The surface this nanobody covered on the Vir protein of Plasmodium vivax was made of helical stretches and nearby loops, with charged side chains scattered among aromatic and aliphatic ones. All structures and binding effects here came from computing and evaluating models, and none was measured.

Target sequence: MQFINTDLSDLPAWVANEKLKENATTYKYSSYYNEVYDIEKKYKLNSDLFKNLSKNIWWVHQEDAATDEFVKKRCYDLNYWLCDEVYNKLKAYGLEGDLENVIRRIHSVWTKIVEKEIPYKDYKCYPDDKLIFNMSYLKDIKDLFDFFEDFASTKRDIIANTEEACLKYQTHVKKRVLFVKDILMIMKNIAQQVFCSN

Starting nanobody: EVQLQASGGGLVQAGGSLRLSCAASRSIRLYYRSGWYRQAPGKQRELVASISSGGRTKYPDSVKGRFAISRDNAENTVYLQMNSLKPEDTAVYYCNTRTFSGAEFWGQGTQVTVSS

Numbering runs sequentially along each chain and follows no antibody scheme. Each mutant was made from, and compared with, the best design up to that point, called the template.

Methionine in place of the binder's Phe100, in CDR3, produced far looser predicted binding than the template. The phenylalanine had rested against the target's Val15, Ala16 and Trp59, while its backbone hydrogen-bonded to Glu63. The mutant could not be placed reliably on the target, and the replacement was dropped. Methionine is also hydrophobic, so the site probably needed the broad, rigid shape of the ring.

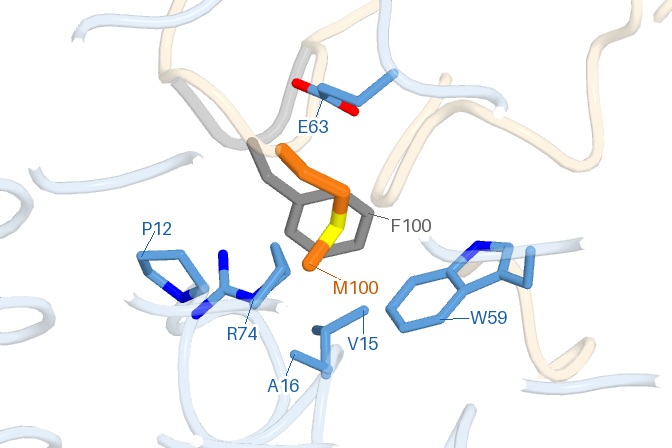
Methionine in place of Phe100 near the target's Val15, Ala16, Trp59 and Glu63, with the old side chain gray, the new one orange and target residues blue. In every panel, a dashed line is a polar contact in that particular model; only those that persist from model to model count as bonds in the text.

With asparagine in place of the binder's Arg29, in CDR1, predicted affinity turned out higher. Arginine had formed a salt bridge with the target's Glu22, but it also held a positive charge close to Lys19. Asparagine gave up the bridge and kept the backbone hydrogen bond to Lys19. The binder's Leu30 gained packing against the target's Trp59, although hydrogen bonds to Gln62 and Asp64 were lost elsewhere. Relief of the repulsion may have outweighed those losses, and this mutant became the template.

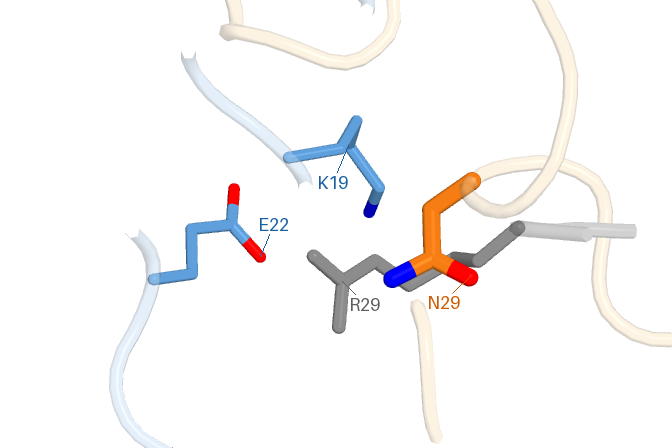
Asparagine in place of Arg29, beside the target's Lys19 and Glu22.

Modelled binding deteriorated sharply with arginine in place of the binder's Ser101, in CDR3. Serine had hydrogen-bonded to the target's Glu63 through both backbone and side chain, and lay against Ala66 and Phe70. No dependable pose emerged, so serine stayed. An acidic neighbour might seem to invite arginine, but there was probably too little room.

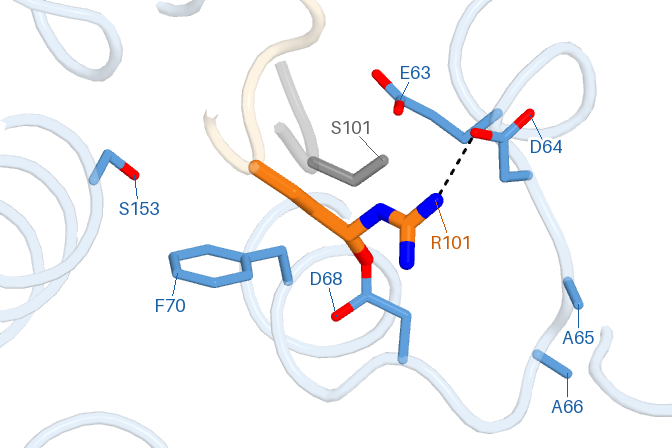
Arginine in place of Ser101, with the target's Glu63, Asp64, Ala66 and Phe70.

Aspartate in place of the binder's Leu30, in CDR1, gave much looser binding in the prediction. Leucine had packed against the target's Trp58, Trp59 and Gln62. Aspartate still touched both tryptophans and gained a salt bridge with Lys19, but it lost Gln62, and the binder's Asn29 lost its backbone bond to Lys19. Stripping water from a carboxylate beside aromatic rings likely cost more than the bridge returned. Leucine was retained.

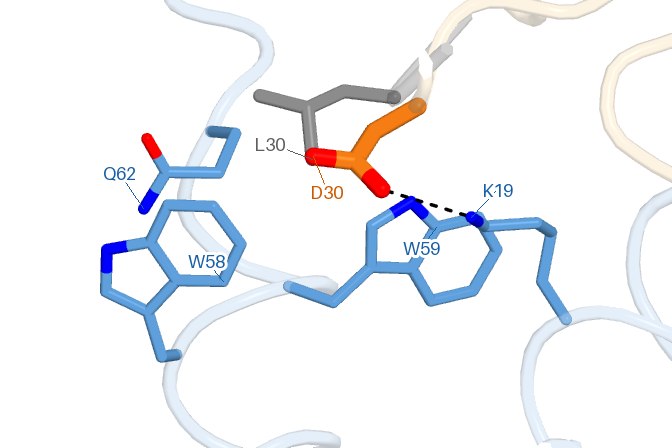
Aspartate in place of Leu30, among the target's Lys19, Trp58, Trp59 and Gln62.

Computed affinity following leucine in place of the binder's Arg26, in CDR1, came out far lower. Arginine had hydrogen-bonded to the target's Gln62, which a leucine side chain cannot do. That single loss hardly explained why the mutant had no trustworthy pose at all, but the replacement was discarded.

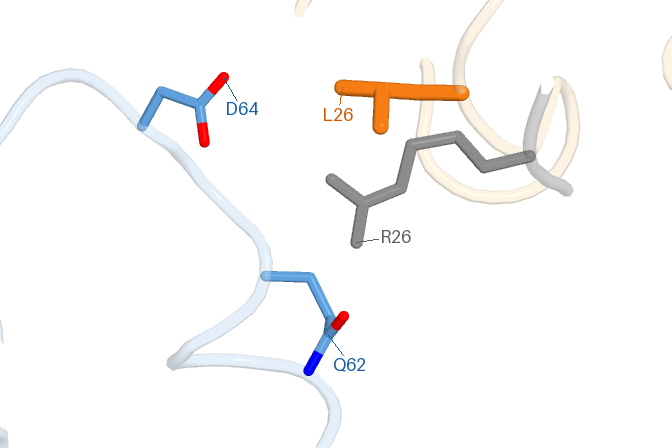
Leucine in place of Arg26, near the target's Gln62 and Asp64.

With isoleucine in place of the binder's Ser101, predicted binding deteriorated badly. The modelled complex was too uncertain to interpret, and the template stood. Isoleucine lacks the hydroxyl that had bonded to the target's Glu63 and adds branched bulk next to Ala66 and Phe70. Taken with the arginine result, this suggested a tight site suited to a small polar residue.

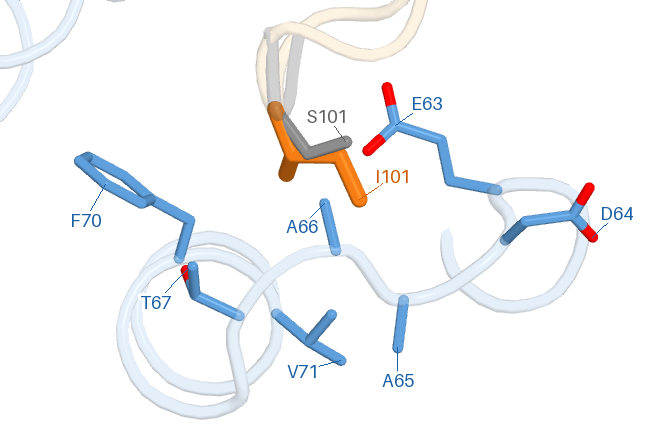
Isoleucine in place of Ser101, with the target's Glu63, Ala66, Phe70 and Val71.

Leucine in place of the binder's Gly54, in CDR2, produced tighter predicted binding than the template. Glycine had only grazed the target's Val15, whereas leucine lay along the helix against Trp14, Val15, Glu18 and Lys19. Even charged residues offer nonpolar stems to pack against, and covering this exposed surface probably accounted for the gain. The binder's Arg26 lost its hydrogen bond to the target's Gln62, but the mutant became the new template.

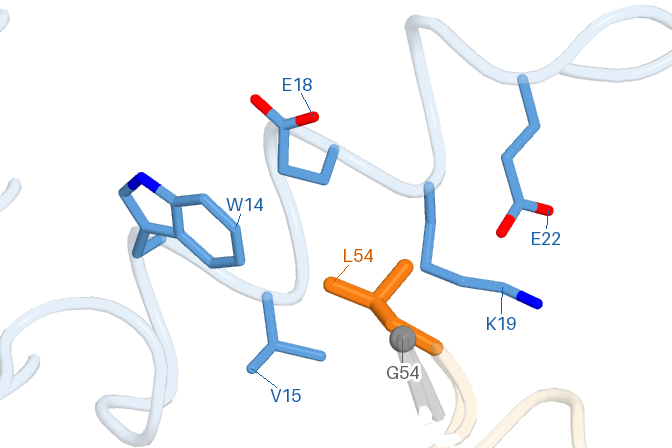
Leucine in place of Gly54, alongside the target's Trp14, Val15, Glu18 and Lys19.

Predicted affinity with leucine in place of the binder's Gly102, in CDR3, was essentially unchanged. Glycine had made no lasting contact, and leucine reached the target's Phe70, Ala152 and Ser153. The added packing may have been offset by the loss of glycine's backbone freedom, though the contacts alone did not say. The replacement was not carried forward.

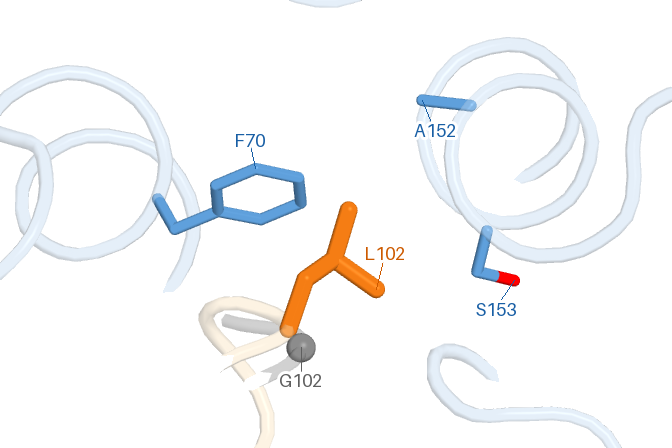
Leucine in place of Gly102, near the target's Phe70, Ala152 and Ser153.

Modelled binding deteriorated with tyrosine in place of the binder's Arg26. In this template arginine only brushed the target's Gln62 and Asp64, and tyrosine held no stable contact. Elsewhere the binder's Thr99 gained a hydrogen bond to the target's Glu63, while its Leu30 came off Trp59. Since leucine had also fared poorly, a long cationic side chain may have helped near this acidic loop even without a persistent bond. Arginine stayed.

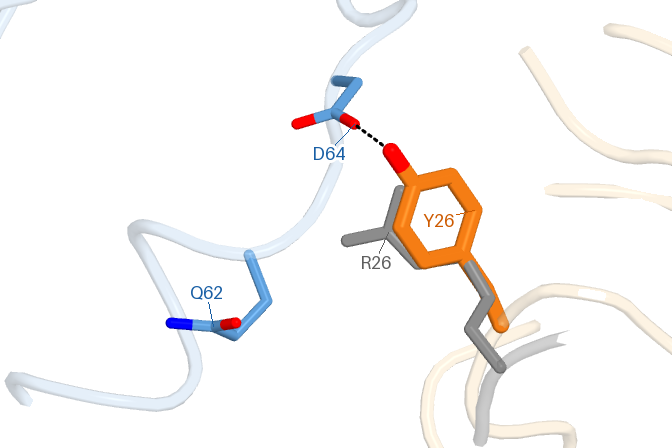
Tyrosine in place of Arg26, near the target's Gln62 and Asp64.

Serine in place of the binder's Tyr32, in CDR1, led to far looser computed binding. Tyrosine had covered the target's Leu11, Pro12 and Val15 and hydrogen-bonded to the backbone of Asp10. The mutant found no convincing binding position and was set aside. Serine has a hydroxyl too, but presumably lacked both the reach for that bond and the surface to cover the patch.

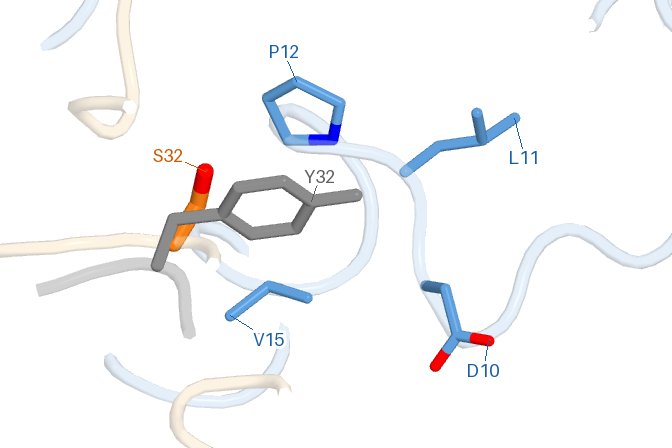
Serine in place of Tyr32, with the target's Asp10, Leu11, Pro12 and Val15.

Following phenylalanine in place of the binder's Tyr31, in CDR1, expected affinity turned out much lower. Tyrosine had leaned on the target's Glu63, while phenylalanine kept no consistent contact. The binder's Leu30 also shifted from the target's Trp58 and Trp59 toward Glu63, although its Asn29 gained a backbone bond to Trp59. The hydroxyl may have helped seat CDR1, even though it had no steady hydrogen bond to the target in this template. Tyrosine was kept.

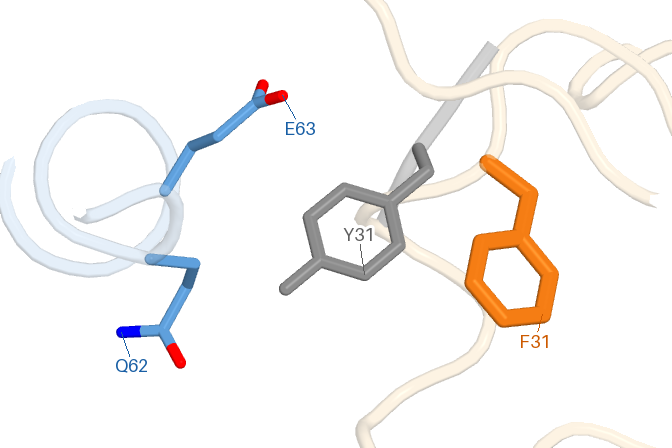
Phenylalanine in place of Tyr31, beside the target's Gln62 and Glu63.

Predicted binding deteriorated with alanine in place of the binder's Leu30. Alanine still touched the target's Gln62, but lost the packing on Trp58 and Trp59 and the backbone bond to Trp59. Together with the aspartate result, this implied that the position needed both size and nonpolar character, and the template was unchanged.

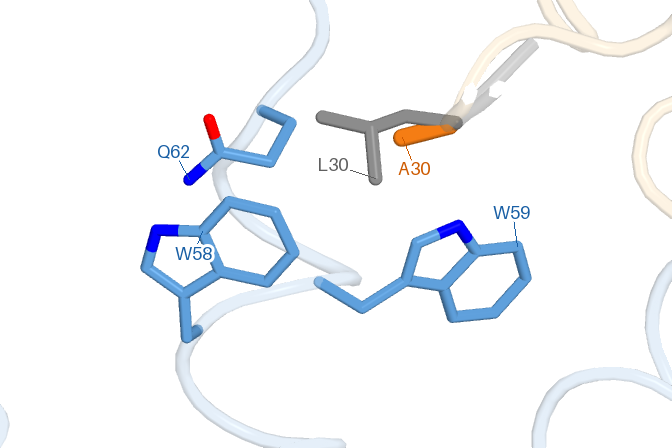
Alanine in place of Leu30, facing the target's Trp58, Trp59 and Gln62.

Aspartate in place of the binder's Asn29, together with leucine in place of its Arg56 in CDR2, produced tighter predicted binding. Aspartate traded the backbone bond to the target's Lys19 for a salt bridge with it, despite sitting near the like-charged Glu22. Leucine gave up arginine's salt bridge with the target's Asp7 and hydrogen bond to Ser9, and only skimmed Ser9. Elsewhere, the binder's Arg26 regained its bond to the target's Gln62, Tyr31 moved from Glu63 to hydrogen-bond with Asp64, and Leu30 lost its hold on Trp59. Pairing with Lys19 was a plausible source of the gain, but neither replacement was tested alone, so neither could take the credit. Both entered the template.

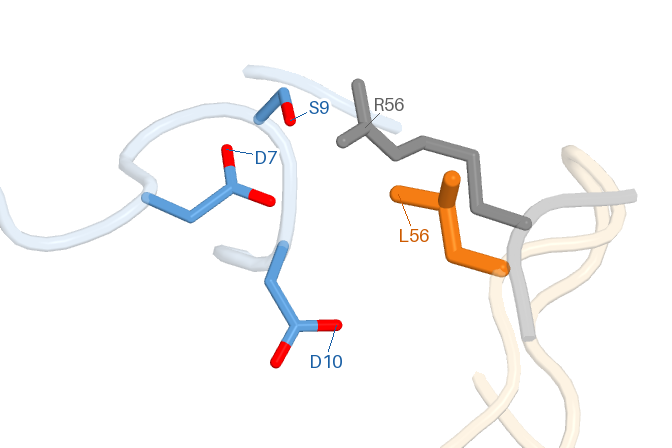
Leucine in place of Arg56, near the target's Asp7, Ser9 and Asp10.

On this template, computed affinity with phenylalanine in place of the binder's Tyr31 turned out far lower. Tyrosine now packed against the target's Asp64 and hydrogen-bonded to it, and phenylalanine did neither. The binder's Phe100 and Phe105 also lost contact with the target's Pro12 and Asp64, respectively, while its Ser101 gained Ala66. A large drop in two backgrounds supported the importance of the hydroxyl, and tyrosine stayed.

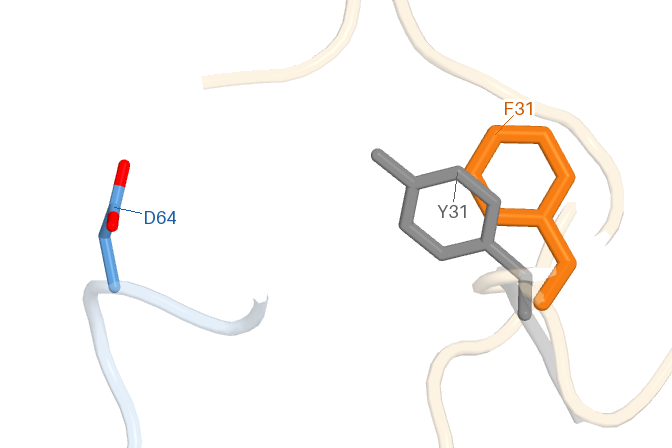
Phenylalanine in place of Tyr31, beside the target's Asp64.

Modelled binding deteriorated steeply with phenylalanine in place of the binder's Ser53, in CDR2. Serine had sat against the target's Lys19, and the mutant yielded no reliable pose, so it was dropped. The ring may simply have been too large to fit against the helix.

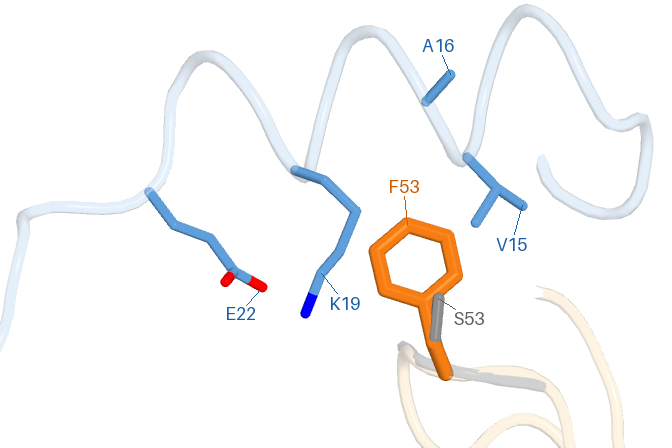
Phenylalanine in place of Ser53, laid onto the template's pose near the target's Val15, Ala16, Lys19 and Glu22.

The best design overall carried aspartate in place of Arg29, leucine in place of Gly54 and leucine in place of Arg56. Its interface was modelled with confidence, and its predicted binding was far better than that of the starting nanobody.

Final sequence: EVQLQASGGGLVQAGGSLRLSCAASRSIDLYYRSGWYRQAPGKQRELVASISSLGLTKYPDSVKGRFAISRDNAENTVYLQMNSLKPEDTAVYYCNTRTFSGAEFWGQGTQVTVSS

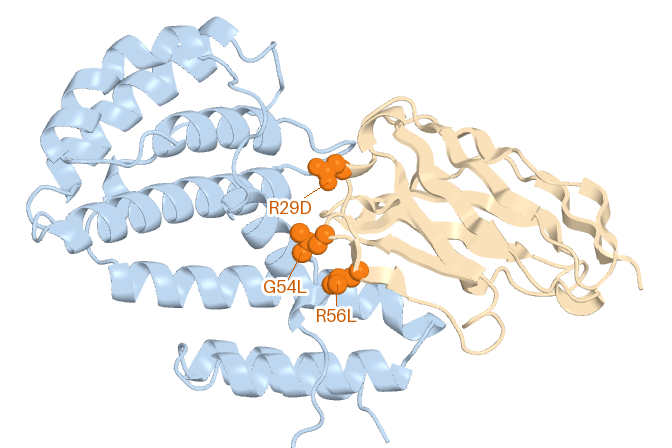
The whole final complex, with the target pale blue, the binder pale orange and the side chains that differ from the start as orange spheres.

For this target, the predictions favored nonpolar cover over the patch formed by Pro12, Val15, Trp58 and Trp59, supplied by aromatic rings at binder positions 32 and 100 and by leucine at 30. Leucine at binder position 54 usefully extended that cover along the helix. At the target's Gln62 to Asp64 loop, they favored hydrogen-bond donors on the binder: arginine at 26, tyrosine with its hydroxyl at 31 and a small serine at 101. Near the target's Lys19, they preferred a neutral polar or possibly acidic residue at binder position 29 over arginine. The binder's Arg33 and Lys58 formed salt bridges with the target's Asp10, and its Arg98 with Asp157, but these went untested. The binder changes they disfavored were bulk at 53 or 101, charge or shortening at 30, loss of the ring at 32 or 100, and removal of the donors at 26 and 31.